# Fitting a nanobody to a molybdopterin synthase sulfur carrier

A protein surface that mixes oily side chains, charges and exposed backbone asks a binder to cover the greasy parts without stranding polar groups away from water. The molybdopterin synthase sulfur carrier subunit from Bacteroidota posed that problem for a 122-residue nanobody.

Target sequence: MKAEVRVLYFGAAQEATGKSEETIMAADTASLRNQLISRYPALKQIPFRMALNRTLLKGDSGLQKSDTIAIMPPFQGG

Starting nanobody: QVQLQESGGGLVQAGGSLRLSCAVSGSIFSILVTDWYRQAPGKQRELVASLHSGGITLYADSVKGRFTITRDNAKNTVYLQMNSLKPEDTAVYYCHAFVRLSPSRPTGYGYWGQGTQVTVSS

The predicted pose of the binder on its target:
Amino acid sequence: MKAEVRVLYFGAAQEATGKSEETIMAADTASLRNQLISRYPALKQIPFRMALNRTLLKGDSGLQKSDTIAIMPPFQGG
Amino acid sequence: QVQLQESGGGLVQAGGSLRLSCAVSGSIFSILVTDWYRQAPGKQRELVASLHSGGITLYADSVKGRFTITRDNAKNTVYLQMNSLKPEDTAVYYCHAFVRLSPSRPTGYGYWGQGTQVTVSS
């Protein structure tokens, strides 16, 4: 079941998407990642990590309405 | 034009504190994200702290619990409070802002300051 989530872009992900945030319908973090890479090909070149509601993800997770996902490029980068 | 001006750097002993400031000026519609980066000699520039619109913050693991990013919207100024400083924090600190230039265009653009030196002696 897809949920409406807020996606926040940080660091190089801001430049790759041209956005600071947007709302996306997604069922889980794996499908969200695929949507983001499909929509913004430049993100494929960035080894970004995801945080769900301020908690850094180590694996995939389901999503609920009003969840916040942070897209975080590597700490080293310019 | 959009300009970022950092200040507040300097020399401090280990264990000390500094507060960096970054004033954002120029023709902008809104500031979307403000960030602090740092670059030590011979190393790549790294993201230290980020303050997203809506108040969400992120910090590099190496500075969590010691550094705090804040913003004064009335002054369009971003701060980095750096406590419990270590020699490893020695670097040039750069302010970066991701801004929206007009209300009719959602695309944001990033701008950099010129940097301010922080030196932490042991």
């Amino acid at each position: 079941m897809k949920a409406e989530v807020r996606v926040l872009y940080f660091g190089a992900a801001q430049e790759a998407t041209g956005k600071s945030e947007e709302t996306i319908m997604a069922a889980d973090t794996a499908s969200l990642r695929n949507q983001l890479i499909s929509r913004y090909p430049a993100l494929k070149q960035i080894p970004f990590r995801m945080a769900l509601n301020r908690t850094l993800l180590k694996g995939d997770s389901g999503l609920q309405k009003s969840d916040t996902i942070a897209i975080m490029p590597p700490f080293q980068g310019g | 034009q959009v300009q970022l001006q950092e200040s507040g750097g300097g020399l401090v002993q280990a264990g000390g504190s500094l507060r960096l400031s970054c004033a954002v000026s120029g023709s902008i519609f809104s500031i979307l994200v403000t960030d602090w980066y740092r670059q030590a000699p011979g190393k790549q520039r790294e993201l230290v702290a980020s303050l997203h619109s809506g108040g969400i913050t992120l910090y590099a693991d190496s500075v969590k619990g010691r550094f705090t990013i804040t913003r004064d919207n009335a002054k369009n100024t971003v701060y980095l409070q750096m406590n419990s400083l270590k020699p490893e924090d020695t670097a040039v600190y750069y302010c970066h802002a991701f801004v929206r230039l007009s209300p009719s265009r959602p695309t944001g653009y990033g701008y950099w300051g010129q940097g301010t030196q922080v030196t932490v002696s042991s």

All structures and outcomes here were computed, and no affinity was measured. Numbering runs sequentially along each chain, without an antibody scheme.

In the starting model, the nanobody's CDR2 loop covered target L8, F10 and M72, all on strands. CDR1 met target Q14 and S20, while CDR3 lay along Q14 and the loop from G18 to S20. Each candidate was built from the best design so far and compared with it.

## G108M

The G108M variant was predicted to be less able to bind the target. Binder G108, in CDR3, had made a backbone-to-backbone hydrogen bond with target G18, and with methionine no reliable complex emerged. Such a close approach may leave little room for a side chain.

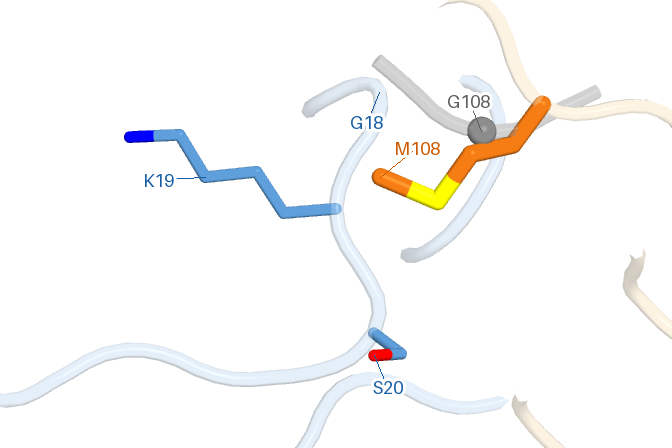
G108M near target G18, K19 and S20, with the old residue in gray, the new one in orange and the target's residues in blue. In every panel, a dashed line is a polar contact in that particular model; only those that persist from model to model count as bonds in the text.

## I56E and F98Y

Predicted binding after I56E and F98Y was sharply reduced. Binder I56 had rested on target L8, and F98, in CDR3, on Q14, G18, K19 and S20. The candidate had no trustworthy placement. Both replacements added polarity at packed positions, and either could have been responsible.

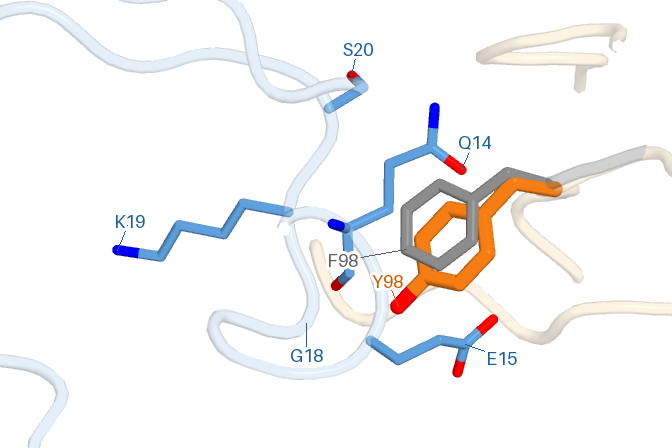
F98Y near target Q14 and G18 to S20, with the variant laid onto the earlier design's pose.

## F98Y

In silico, affinity declined with F98Y alone, and the binding geometry became uncertain. Tyrosine adds only a hydroxyl, which perhaps fitted poorly against target Q14 and the neighboring loop. The previous candidate's steeper fall suggests that a charge beside target L8 carried its own cost.

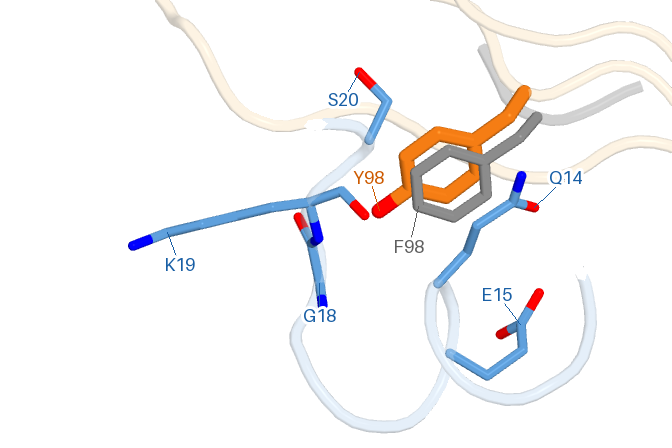
F98Y beside target Q14, E15, G18, K19 and S20.

## G54S and I56Y

Together, G54S and I56Y were expected to make a better binder. In CDR2, G54 had lacked any lasting contact, and serine just grazed target R6 and L8. Where I56 had reached only target L8, tyrosine also covered F10, R54, T68 and A70. A broad ring with a polar tip plausibly suits that mixed patch, though neither replacement was tested alone. Both were carried forward.

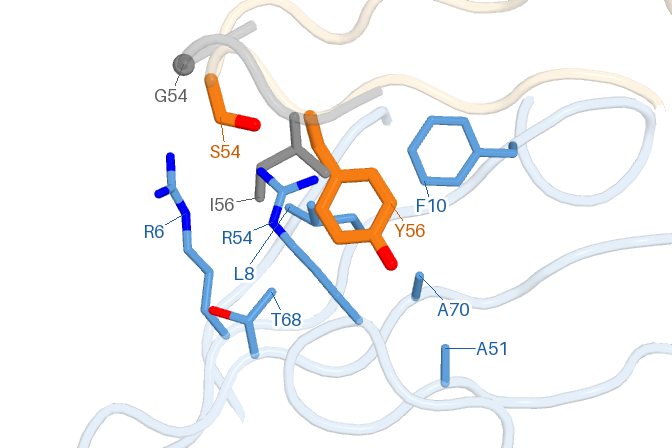
G54S and I56Y among target R6, L8, F10, R54, T68 and A70.

## L32V

Modelled binding after L32V was much weaker. Binder L32, in CDR1, had leaned on target S20, and the valine version found no convincing fit. Valine branches close to the backbone and may have lacked the reach.

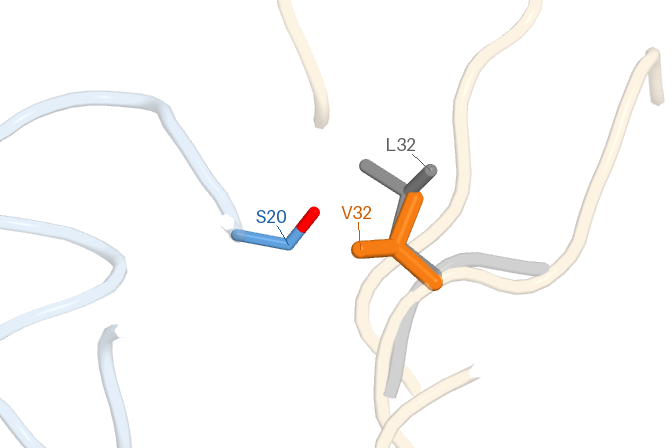
L32V near target S20, with the variant superposed on the earlier design's pose.

## V33Q and S54D

Computed affinity fell steeply with V33Q and S54D. Binder V33 had sat against target Q14, and S54 had brushed R6 and L8, but the new complex was too uncertain to interpret. Glutamine may have crowded a snug spot, or aspartate may have been unwelcome near leucine.

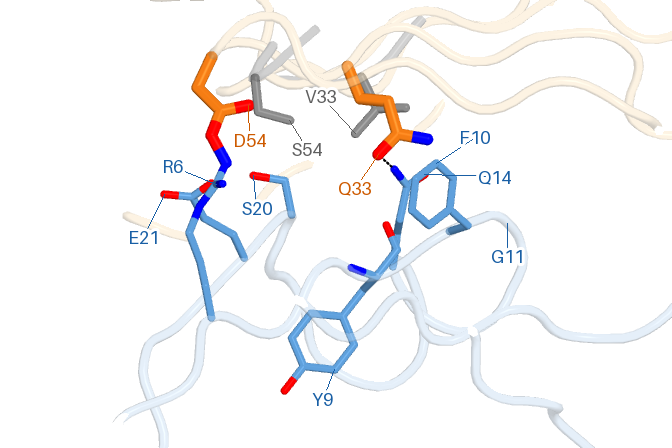
V33Q and S54D with target R6, F10, Q14, S20 and E21.

## L32F and D35Q

The L32F and D35Q candidate was predicted to bind far less well. Binder L32 had contacted target S20, while D35 had only skimmed Q14. No dependable arrangement was found. Both side chains grew, so crowding at either is a possible cause.

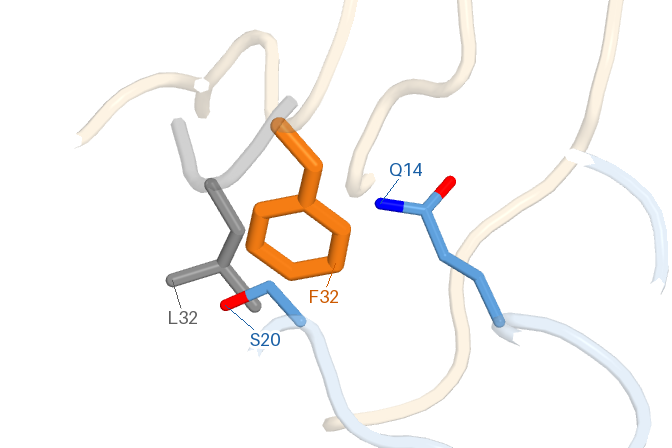
L32F beside target Q14 and S20.

## S54W and P106L

Expected binding after S54W and P106L dropped heavily. Binder S54 had lightly touched target R6 and L8, as CDR3's P106 had G18, and the variant could not be placed with confidence. Those faint contacts explain little, although tryptophan's bulk or the loss of proline's rigidity could have disturbed a loop.

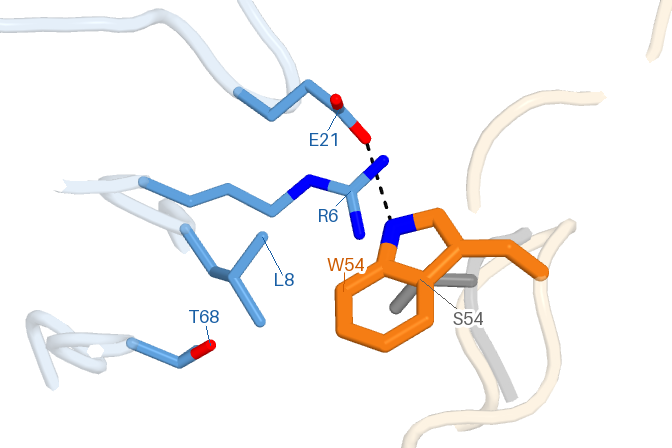
S54W near target R6, L8, E21 and T68.

## D35Y

In silico, D35Y lowered affinity greatly and left the docking unresolved. Since binder D35 had hardly met target Q14, a lost contact seems an unlikely reason. More probably, the ring needed space that was not there.

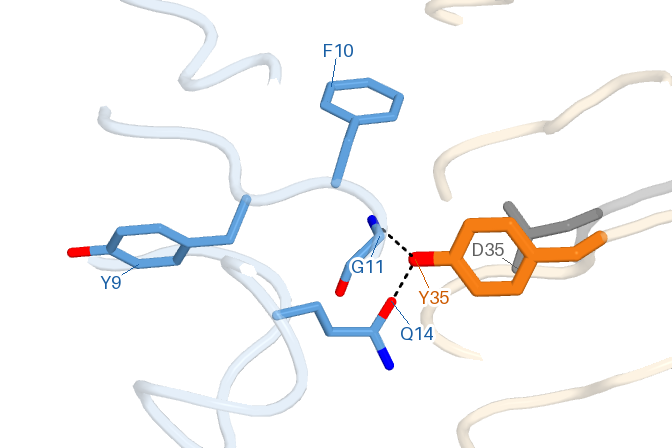
D35Y near target Y9, F10, G11 and Q14.

## F98L

The F98L variant was predicted to be much less able to bind, and gave no credible complex. Leucine kept the hydrophobic character of binder F98 but not its flat face, which may be what fits against target Q14 and G18 to S20.

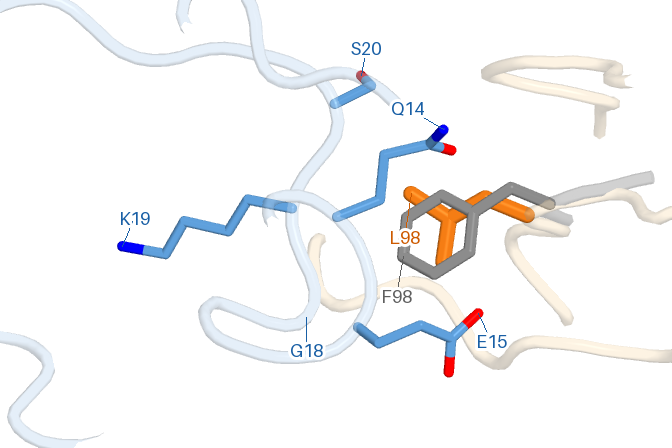
F98L beside target Q14, E15, G18, K19 and S20.

## G108T and G110S

Predicted binding after G108T and G110S was greatly reduced. Binder G108 had hydrogen-bonded to target G18, and G110 had grazed E15; afterward, no clear binding mode appeared. CDR3 may depend on glycine's small size or unusual backbone angles, though the pair does not show at which position.

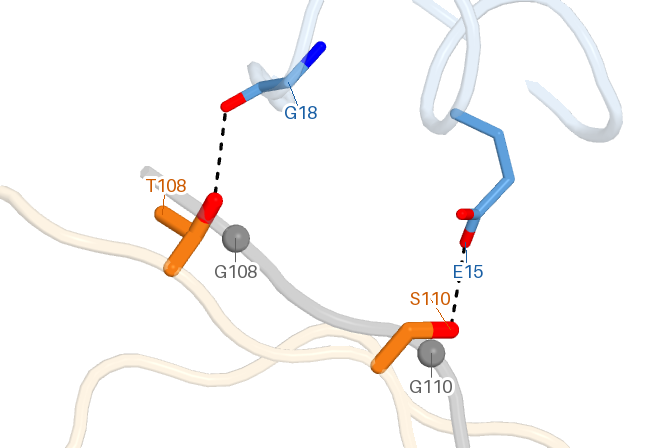
G108T and G110S near target E15 and G18.

## F98W

Computed affinity plunged with F98W, and the nanobody's position became doubtful. Tryptophan kept an aromatic face but presumably outgrew the space that binder F98 filled beside target Q14 and the loop. Aromaticity alone was apparently not enough.

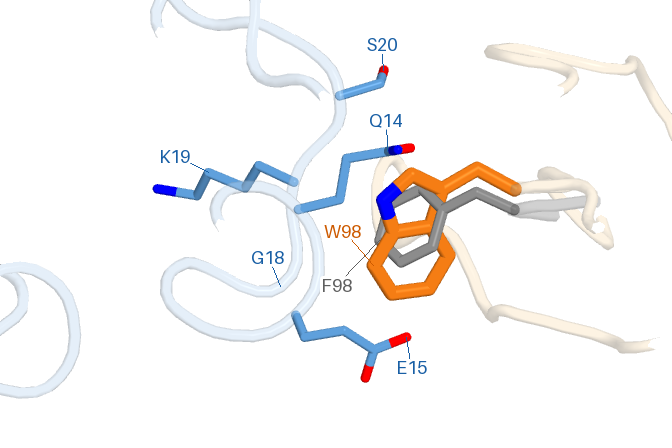
F98W beside target Q14, E15, G18, K19 and S20.

## S54Q and G55Y

With S54Q and G55Y, the nanobody was expected to bind about as well as before. Binder Q54 gave up serine's faint contacts with target R6 and L8. At binder position 55, a glancing contact with target R54 became a hydrogen bond involving backbone. These small changes may have offset each other, and the pair was not kept.

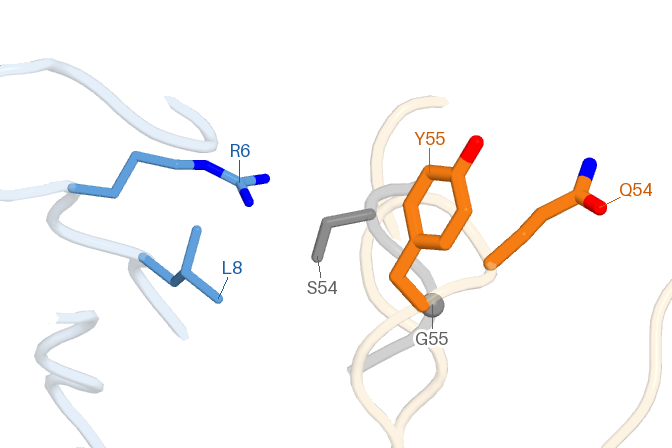
S54Q and G55Y with target R6 and L8.

## Y59L and F98K

Modelled binding after Y59L and F98K was far weaker, with no settled complex. Binder Y59 had only brushed target F75, whereas lysine put a flexible, positive chain where the F98 ring had met target K19 and its neighbors. The other results at position 98 make lysine the likelier cause, without clearing Y59L.

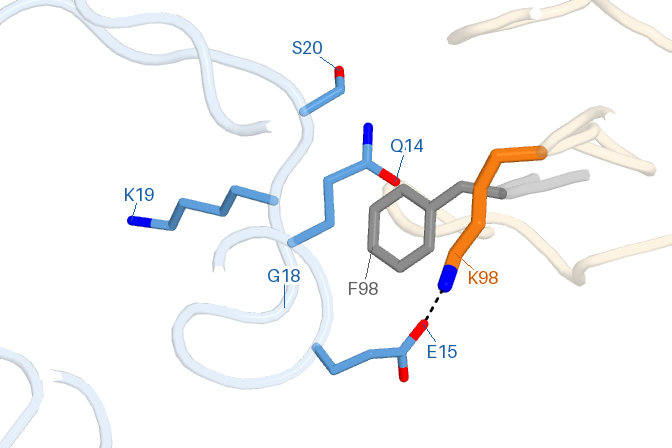
F98K beside target Q14, E15, G18, K19 and S20.

## H52E

In silico, affinity declined sharply with H52E. Binder H52, in CDR2, had packed against target L8, F10, S20 and E21 and hydrogen-bonded to the S20 backbone. The glutamate version had no reliable fit. It lacks the ring, normally cannot donate a hydrogen bond, and might be repelled by target E21.

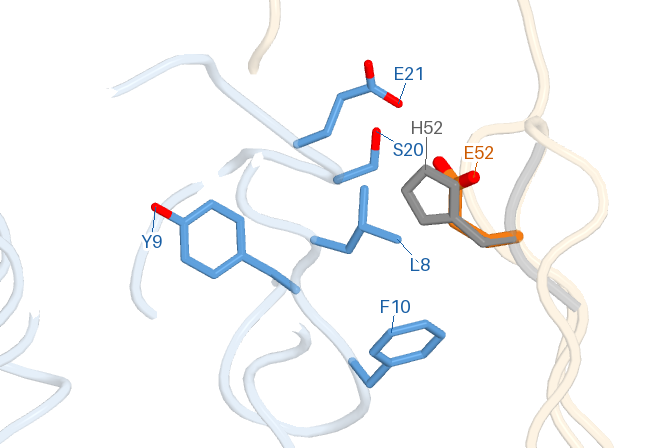
H52E near target L8, F10, S20 and E21, with the variant laid onto the earlier design's pose.

## L32N and T107S

The L32N and T107S candidate was predicted to bind better. Binder N32 kept leucine's packing against target S20 and added a hydrogen bond to it, while H52 gained one to target E21. In CDR3, S107 grazed target G18 just as threonine had. Asparagine, shaped much like leucine but polar, seems the likelier contributor, although it was not isolated. Both replacements were carried forward.

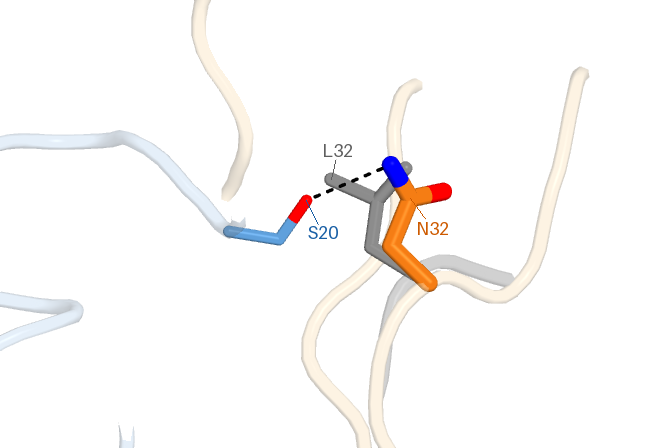
L32N beside target S20.

## D35S

Predicted binding after D35S improved, and the replacement was kept. Serine lost aspartate's slight contact with target Q14 and formed no lasting one of its own, but binder V33 now also packed against target F10. A smaller, uncharged residue may have let the surfaces settle closer, which would fit the poor results with tyrosine and, in a pair, glutamine.

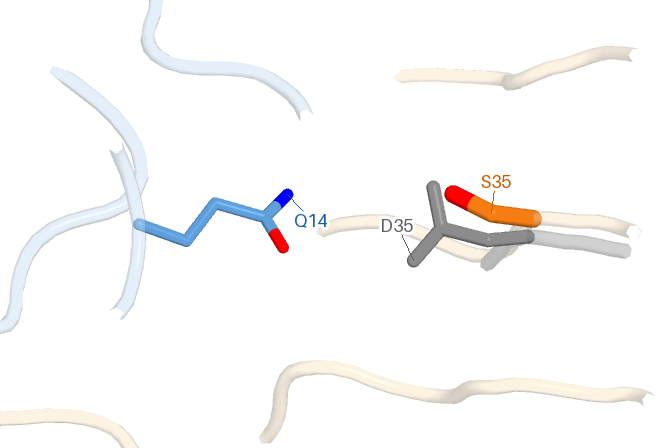
D35S near target Q14.

## L32N, D35S, G54S, I56Y and T107S together

The best design overall carried these five replacements. It was predicted to bind far better than the starting nanobody, with a confidently modelled interface.

Final nanobody: QVQLQESGGGLVQAGGSLRLSCAVSGSIFSINVTSWYRQAPGKQRELVASLHSSGYTLYADSVKGRFTITRDNAKNTVYLQMNSLKPEDTAVYYCHAFVRLSPSRPSGYGYWGQGTQVTVSS

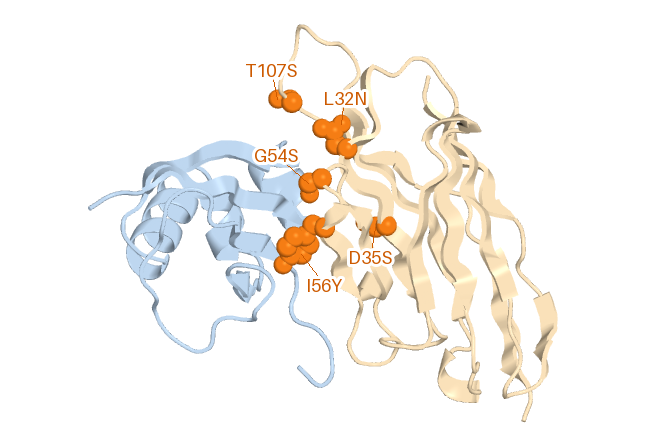
The whole final complex, with the target in pale blue, the binder in pale orange and the side chains that differ from the start as orange spheres.

## What this target wants from a binder

The predictions favor broad coverage of the hydrophobic strands around target L8 and F10. Binder H52 supplied a ring and a hydrogen bond to the target S20 backbone, while Y56 spread across to R54, T68 and A70. Binder V33, S50 and L58 also met target F10, and L47, L58 and A60 gathered around target F75, though most of these supporting positions went untested.

Along the target loop from G18 to S20, the predictions favor precise shapes: phenylalanine at binder position 98, glycine at 108, and asparagine at 32 to partner the serine. Position 35 did best with a small, neutral side chain.

The changes to avoid, on this computed evidence, are exchanging F98 even for another aromatic, adding bulk at 35 or 108, shortening 32 to valine, and placing glutamate at 52 or, probably, 56.